Mutations in a nanobody modelled against an RlpA-like double-psi beta-barrel protein

An aspartate on a strand of the target, an RlpA-like double-psi beta-barrel domain-containing protein from Hymenoscyphus, forms a salt bridge with an arginine of the starting nanobody. Around it lie other strands and loops rich in small residues. All structures and effects described here are computed from predicted complexes, and none is measured.

Target sequence: MQFPECILATLALSLPLASAFSGKATFYEPNGLGSCGQQLTADSGTVALSRSHDGNCGRTVRVNLNGRSVTAKVADACSGCVSDGIDLTKSKFLELGGNTGTASLSVSWDFV

Starting nanobody sequence: EVQLVESGGGLVQAGGSLRLSCVASGITLSGRILAWYRQPPGNERDWVATIRPDNTFYADSVKGRFTVSRDNAKNTLYLQMNSLEPEDTATYYCWDNESDIWGQGTLVTVSS

Folding the sequences together gives this model.
């Protein structure tokens, strides 16, 4: 639920139908410098995108699964991710409903 | 048909070493994200290690003891397991991100 003072967000910020990507979400536990120049950990709340999405450092994505939604900042590149696959830091993957025994989740996501 | 076949499991004394293999057919492992998971007897499956084309990641419980690698010429993923502990007893599975295919597993038993 949006706050009352955020009324401009209720309709105008609804997810655009044509911009959502579909792909696998996996998790990883970075420990060091990401490709966007930030030191990363499993708790950084960030995402790595495939090379087809290069040039998006610092942008935020919203990731959706089964009525759950999380946001993550683009801070890394995922070599080997196919098409619109994404690699979430572990904390975000867990927040979305995964666990460490879950290899992947089928998600939709977009830039916000 | 895509298949992943694990081998190299067995009974080993604590402190010992094993190398697991995962041979792929129907796909080429080069350039893929691949992972090892394990399922202890009577427990849920959990993540062990992941290899990307340019990086590797490990669960905290195995860091410094296990090494994941691949041999593209043999189309084989490896897990070198050193300093084995009874808590490492599990069925070990390999997984390919792109195809979402699992191997059938190889049992590792570590005796004290």
């Amino acid at each position: 639920m949006q706050f009352p003072e955020c009324i401009l967000a209720t309709l105008a910020l609804s997810l655009p139908l044509a911009s959502a990507f579909s792909g696998k979400a996996t998790f990883y536990e970075p420990n060091g410098l990401g490709s966007c120049g930030q030191q990363l950990t499993a708790d950084s709340g960030t995402v790595a995108l495939s090379r087809s999405h290069d040039g998006n450092c610092g942008r935020t994505v919203r990731v959706n699964l089964n009525g759950r939604s999380v946001t993550a900042k683009v801070a890394d590149a995922c070599s080997g991710c196919v098409s619109d696959g994404i690699d979430l830091t572990k904390s975000k993957f867990l927040e979305l409903g995964g666990n460490t025994g879950t290899a992947s989740l089928s998600v939709s996501w977009d830039f916000v | 048909e895509v298949q992943l076949v694990e081998s190299g499991g067995g009974l080993v004394q604590a402190g010992g070493s094993l190398r697991l293999s995962c041979v792929a057919s129907g796909i080429t492992l080069s350039g893929r994200i691949l992972a090892w998971y394990r399922q202890p007897p009577g427990n849920e499956r959990d993540w062990v290690a992941t290899i990307r084309p340019d990086n590797t990641f490990y669960a905290d419980s195995v860091k410094g003891r296990f090494t994941v690698s691949r041999d593209n010429a043999k189309n084989t993923l490896y897990l070198q397991m050193n300093s084995l502990e009874p808590e490492d007893t599990a069925t070990y599975y390999c997984w390919d991100n792109e195809s979402d295919i699992w191997g059938q597993g190889t049992l590792v038993t570590v005796s004290s």

Numbering is sequential along each chain and follows no antibody scheme. Initially, the binder's CDR2 meets target Tyr28, Ala77 to Gly80 and Asp87, its framework lies along target Thr100 to Ala103, and its CDR3 reaches target Val82, Ala103 and Ser104. Every mutation is in the binder, and each variant is compared with its parent, the best design up to that point.

With aspartate in place of Pro53, leucine in place of Tyr58 and tyrosine in place of Asp100, predicted affinity falls sharply. No reliable complex emerges. In the parent, the CDR2 proline rests on target Ser79 and Gly80, while Tyr58 only grazes target Glu29 and Asp100 grazes target Lys24 and Ser104. The loss cannot be assigned to any one mutation.

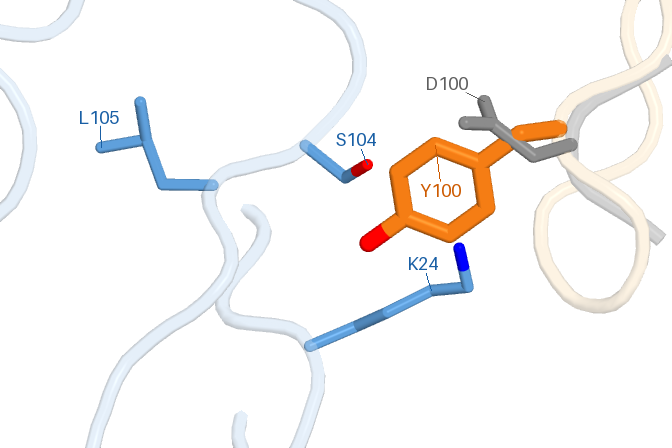
Tyrosine (orange) in place of Asp100 (gray), overlaid on the parent's pose beside target Lys24, Ser104 and Leu105 (blue). Throughout, dashed lines are the polar contacts of just the one model drawn; the description keeps to bonds found in a majority of the models.

Glutamate in place of Phe57 is predicted to improve binding. This CDR2 position still packs against target Tyr28 and now also against Glu29, with a hydrogen bond to that residue's backbone. Binder Asp60 no longer sits near the like charge of target Glu29, and binder Arg52 trades target Ala77 and Cys78 for the Phe27 backbone. The added polar contact and eased repulsion may both contribute. This variant becomes the parent.

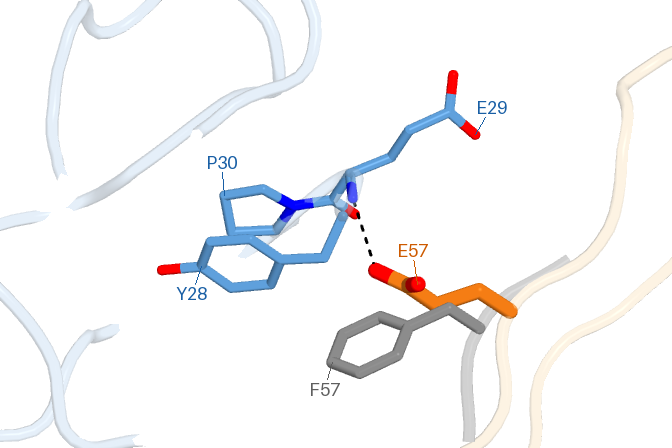
Glutamate in place of Phe57, with target Tyr28, Glu29 and Pro30.

Tyrosine in place of Asn97, together with glutamate in place of Asp100, is expected to help. The asparagine in CDR3 hardly reached the target, whereas the tyrosine covers target Lys24, Thr26, Cys81 and Val82. Its backbone and that of binder Glu98 now hydrogen-bond to the lysine. Glu100 keeps the salt bridge to target Lys24 that Asp100 makes in the parent, so the ring is the likelier source of the gain, though it is not tested alone. Both mutations are carried forward.

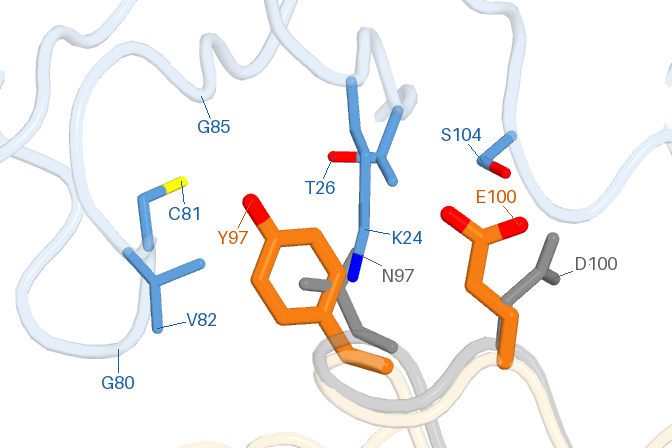
Tyrosine in place of Asn97 and glutamate in place of Asp100, with target Lys24, Thr26, Cys81 and Val82.

Combining glycine in place of Asp54, phenylalanine in place of Glu57 and histidine in place of Tyr97 reduces predicted binding. Glycine has no side chain to hydrogen-bond with target Ser79. Phenylalanine gains target Pro30 but gives up the bond to the Glu29 backbone, and the smaller histidine retains only target Lys24. Any of these losses could matter, and the parent is kept.

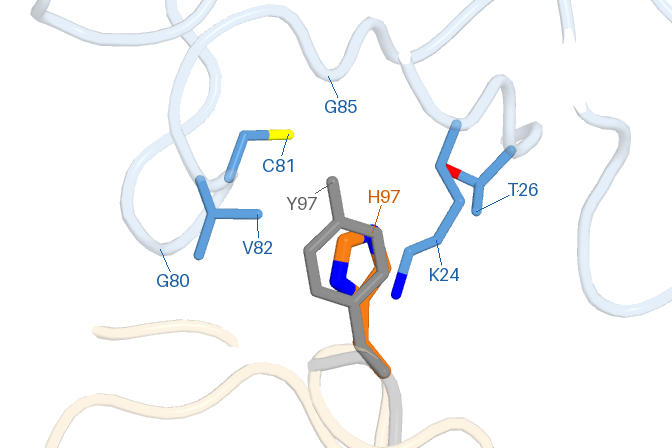
Histidine in place of Tyr97, with target Lys24, Thr26, Cys81 and Val82.

Leucine in place of Pro53, paired with serine in place of Trp95, is predicted to be severely damaging. The nanobody finds no dependable pose. The parent's proline lies against target Gly80 and its CDR3 tryptophan against target Ala103 and Ser104. Such small residues plausibly need a close-fitting ring to cover them, but the two mutations are not separated.

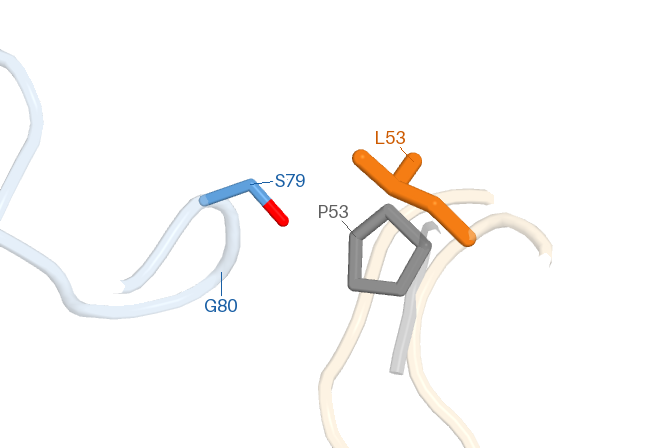
Leucine in place of Pro53, overlaid on the parent's pose near target Ser79 and Gly80.

Aspartate in place of Pro53, on its own, is expected to hurt. It exchanges packing on target Gly80 for a hydrogen bond to target Ser79, and binder Trp95 loses target Ser104. An exposed hydrogen bond may be poor compensation for the proline's fit and the stiffness it gives the loop. Proline is retained.

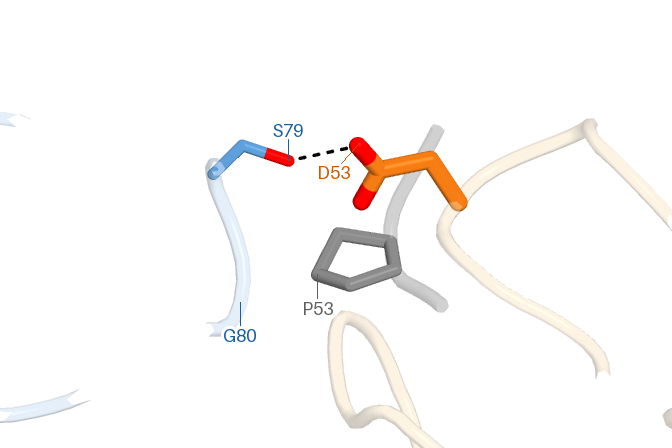
Aspartate in place of Pro53, with target Ser79 and Gly80.

For glutamine in place of Trp95 with valine in place of Tyr97, predicted affinity falls steeply. Glutamine makes no lasting contact, and valine merely brushes the target. The nanobody shifts, and its framework residues Arg45 and Asp46 lose their hydrogen bonds to target Gly101 and Thr100. The CDR3 rings together therefore seem to hold the wider interface in register.

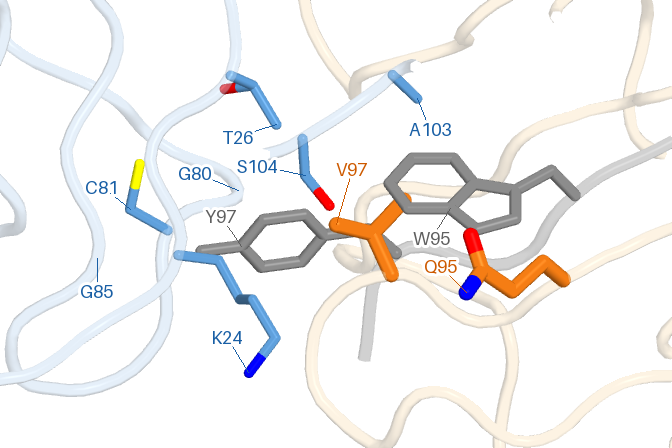
Valine in place of Tyr97 and glutamine in place of Trp95, with target Lys24, Thr26, Ala103 and Ser104.

A variant with isoleucine in place of Arg52, serine in place of Asp54 and phenylalanine in place of Tyr97 is predicted to impair binding greatly. The salt bridge to target Asp87 and the hydrogen bond to target Ser79 disappear. The nanobody docks differently, with Ile52 on target Cys36 and Cys57 and Phe97 on target Gly58, Lys73 and Ala75, which suggests that the original site no longer holds it.

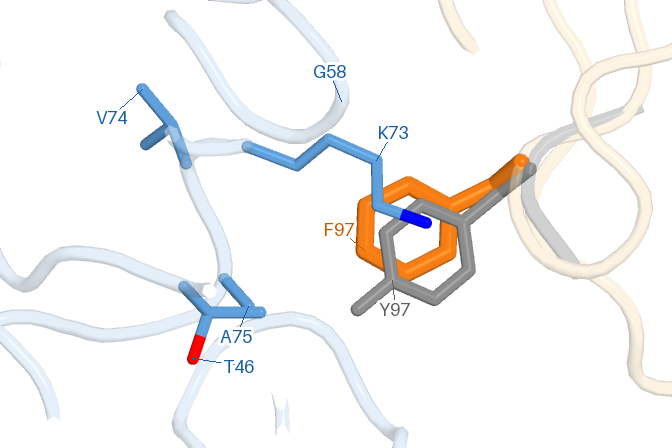
Phenylalanine in place of Tyr97, with the parent overlaid on the new pose near target Gly58, Lys73 and Ala75.

Asparagine in place of Asp54 leaves predicted binding essentially unchanged. The amide hydrogen-bonds to target Ser79 as the carboxylate did, so this CDR2 contact apparently needs no charge. The parent keeps its aspartate.

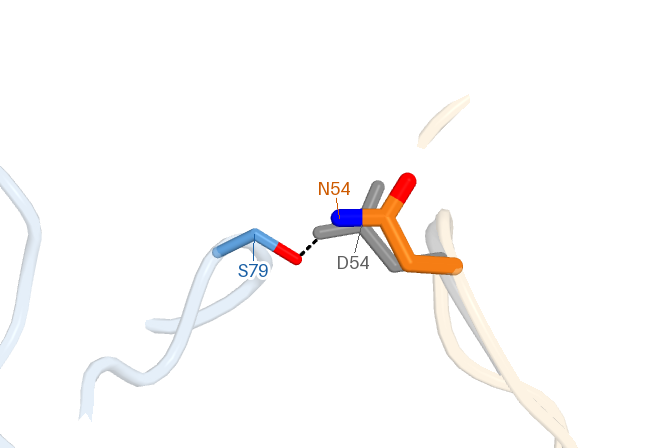
Asparagine in place of Asp54, with target Ser79.

Tyrosine in place of Arg52 is predicted to be highly damaging. No credible complex forms. A neutral ring cannot reproduce the arginine's salt bridge with target Asp87, and because the mutation stands alone, it marks this arginine as a probable anchor.

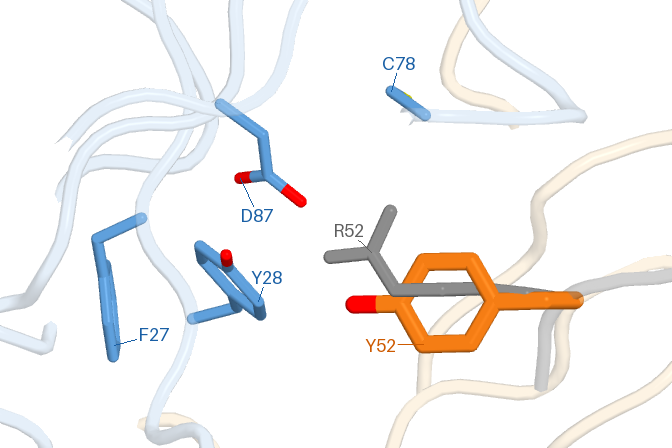
Tyrosine in place of Arg52, overlaid on the parent's pose near target Phe27, Tyr28, Cys78 and Asp87.

With serine in place of Asp54, asparagine in place of Tyr58 and tryptophan in place of Glu100, predicted binding is greatly reduced. The pose becomes too uncertain to read. Tryptophan cannot form the glutamate's salt bridge to target Lys24, and serine may miss target Ser79. Tyr58 scarcely meets the target but could support CDR2, so the cause remains open.

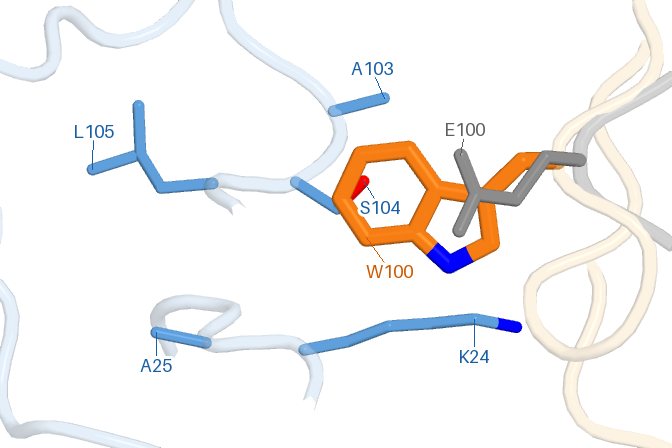
Tryptophan in place of Glu100, overlaid on the parent's pose near target Lys24, Ala103 and Ser104.

Phenylalanine in place of Tyr97, with no other mutation, is expected to hurt badly. The ring still touches target Lys24 and Thr26 but loses Cys81 and Val82, and the backbone hydrogen bond to the lysine goes too. The hydroxyl may help seat the ring, although it has no evident bonding partner and the contacts do not fully explain so large an effect.

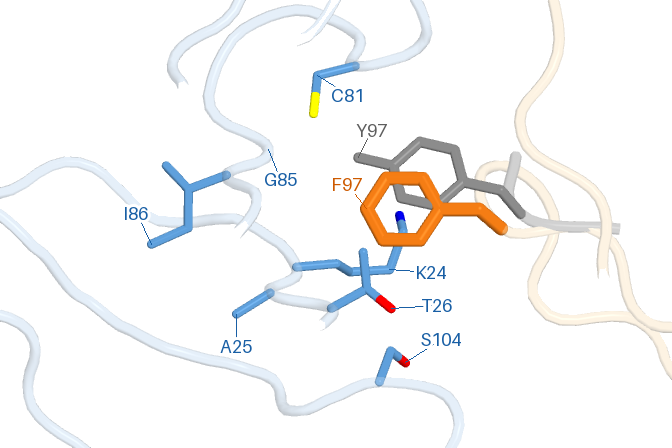
Phenylalanine in place of Tyr97, with target Lys24, Thr26 and Cys81.

Predicted affinity for a variant with tyrosine in place of Glu57 and methionine in place of Trp95 is far lower. No convincing pose remains. Tyrosine removes the carboxylate that bonded to the backbone of target Glu29, and flexible methionine replaces the broad ring over target Ala103 and Ser104. The starting design docks with an aromatic residue at binder position 57, so the tryptophan's removal is the stronger suspect.

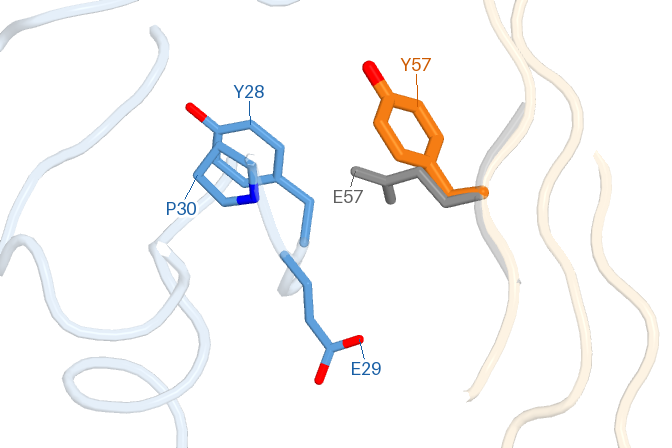
Tyrosine in place of Glu57, overlaid on the parent's pose near target Tyr28, Glu29 and Pro30.

Aspartate in place of Gly31, arginine in place of Asn55 and phenylalanine in place of Glu57 are together predicted to be advantageous. Neither Gly31 in CDR1 nor Asn55 in CDR2 had a steady contact. Asp31 now just reaches target Gly80, while Arg55 forms a salt bridge with target Asp76. Phe57 forgoes the backbone hydrogen bond and spreads over target Tyr28, Glu29 and Pro30. The new charge pair is a plausible cause, especially as glutamate earlier outperformed phenylalanine, but it is not isolated. This variant becomes the parent.

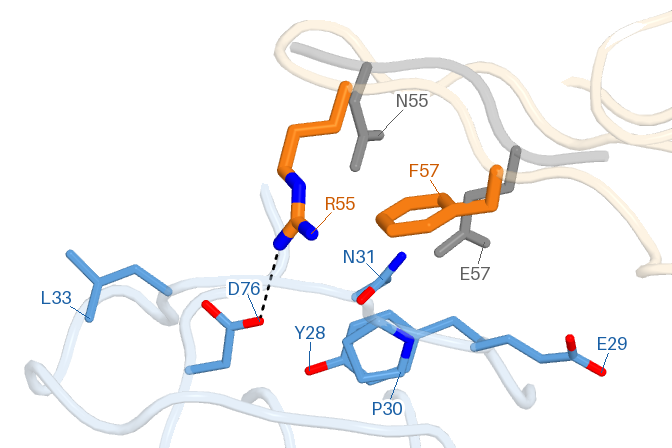
Phenylalanine in place of Glu57 and arginine in place of Asn55, with target Tyr28, Glu29, Pro30 and Asp76.

In this new parent, aspartate in place of Pro53 is predicted to impair binding. Packing on target Ser79 and Gly80 gives way to a hydrogen bond with the serine. The same result in two backgrounds suggests that this loop prefers the proline's shape to an extra polar contact.

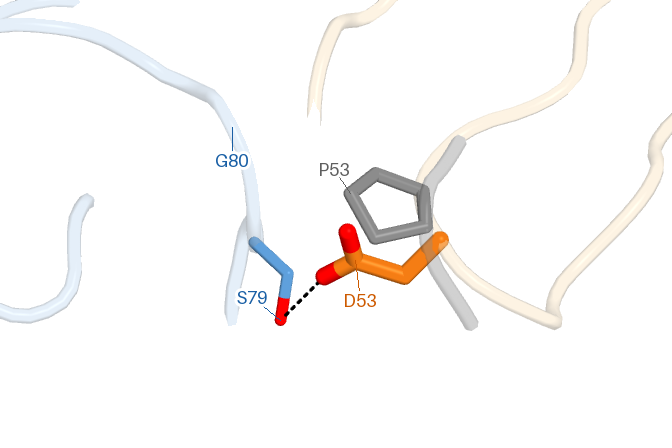
Aspartate in place of Pro53, with target Ser79 and Gly80.

When serine in place of Asp54 accompanies methionine in place of Arg55 and valine in place of Tyr97, predicted affinity falls heavily. The nanobody has no trustworthy placement. Methionine cannot pair with target Asp76, valine is probably too short to span target Lys24 to Val82, and the bond to target Ser79 is at risk. Their individual shares are unknown.

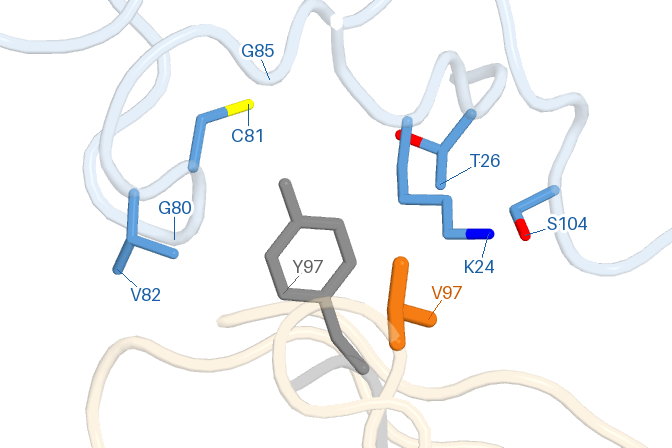
Valine in place of Tyr97, with target Lys24, Thr26, Cys81 and Val82.

Valine in place of Ile33, with threonine in place of Asp54, is predicted to be tolerated, with no clear gain. The shorter CDR1 side chain keeps target Gly80 but loses Cys81, and threonine preserves the hydrogen bond to target Ser79. Binder Arg52 gains bonds to target Thr26 and the Ser79 backbone, perhaps offsetting lost packing. Neither mutation is adopted.

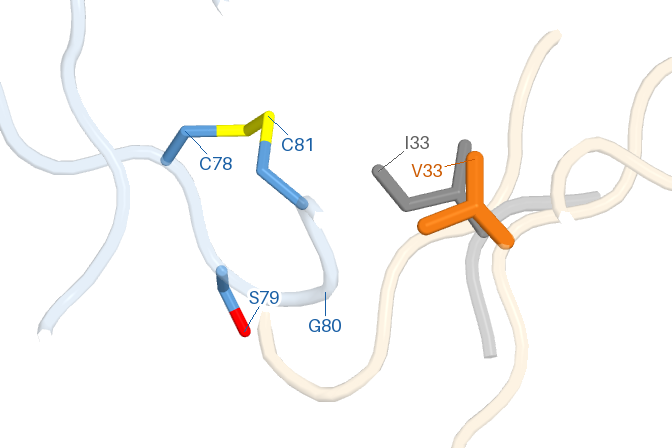
Valine in place of Ile33, with target Gly80 and Cys81.

Glutamine in place of Glu98 leaves predicted affinity about the same. Both residues pack on target Val82 and bond to target Lys24 through their own backbone, and neither contact requires a charge. The parent is kept.

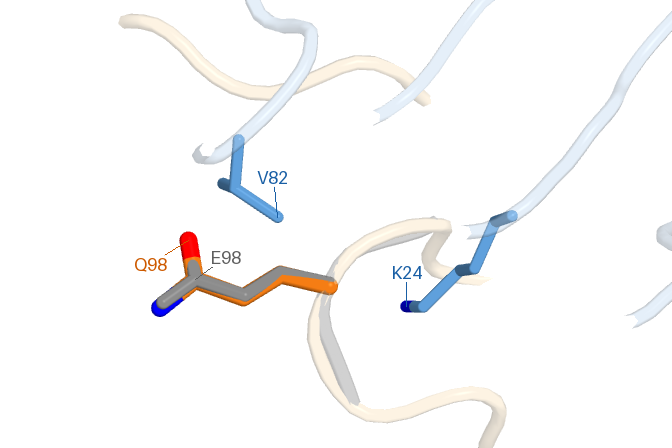
Glutamine in place of Glu98, with target Lys24 and Val82.

The best design overall carries aspartate in place of Gly31, arginine in place of Asn55, tyrosine in place of Asn97 and glutamate in place of Asp100, with position 57 back at phenylalanine. Its interface is modelled with confidence, and its predicted binding is greatly improved over the start.

Final nanobody sequence: EVQLVESGGGLVQAGGSLRLSCVASGITLSDRILAWYRQPPGNERDWVATIRPDRTFYADSVKGRFTVSRDNAKNTLYLQMNSLEPEDTATYYCWDYESEIWGQGTLVTVSS

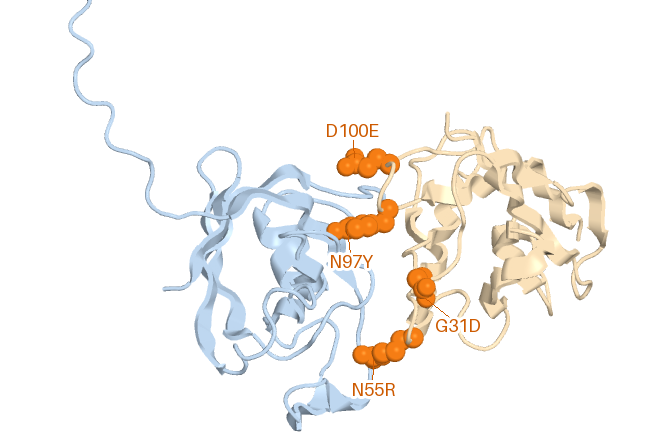
The final complex, with the target pale blue, the binder pale orange and side chains that differ from the start as orange spheres.

The predictions favor a binder that matches this target's charges and covers its small residues with rings. Single mutations give the firmest support to binder Arg52 opposite target Asp87, Tyr97 across target Lys24, Thr26, Cys81 and Val82, and Pro53 on target Ser79 and Gly80. Combined mutations point to binder Trp95 over target Ala103 and Ser104, arginine at position 55 for target Asp76, and an acid at position 100 for target Lys24. The framework's hydrogen bonds to target Thr100 and Gly101 persist from the starting design to the best one.

Binder position 54 appears to need a hydrogen-bonding side chain for target Ser79, such as aspartate, asparagine or threonine, although every combination containing serine or glycine there fares worse. Position 57 accepts phenylalanine or glutamate depending on context, and position 98 needs no charge. The predictions argue against removing the charge of Arg52, putting aspartate in place of Pro53, or shrinking the CDR3 rings, even by the hydroxyl of Tyr97.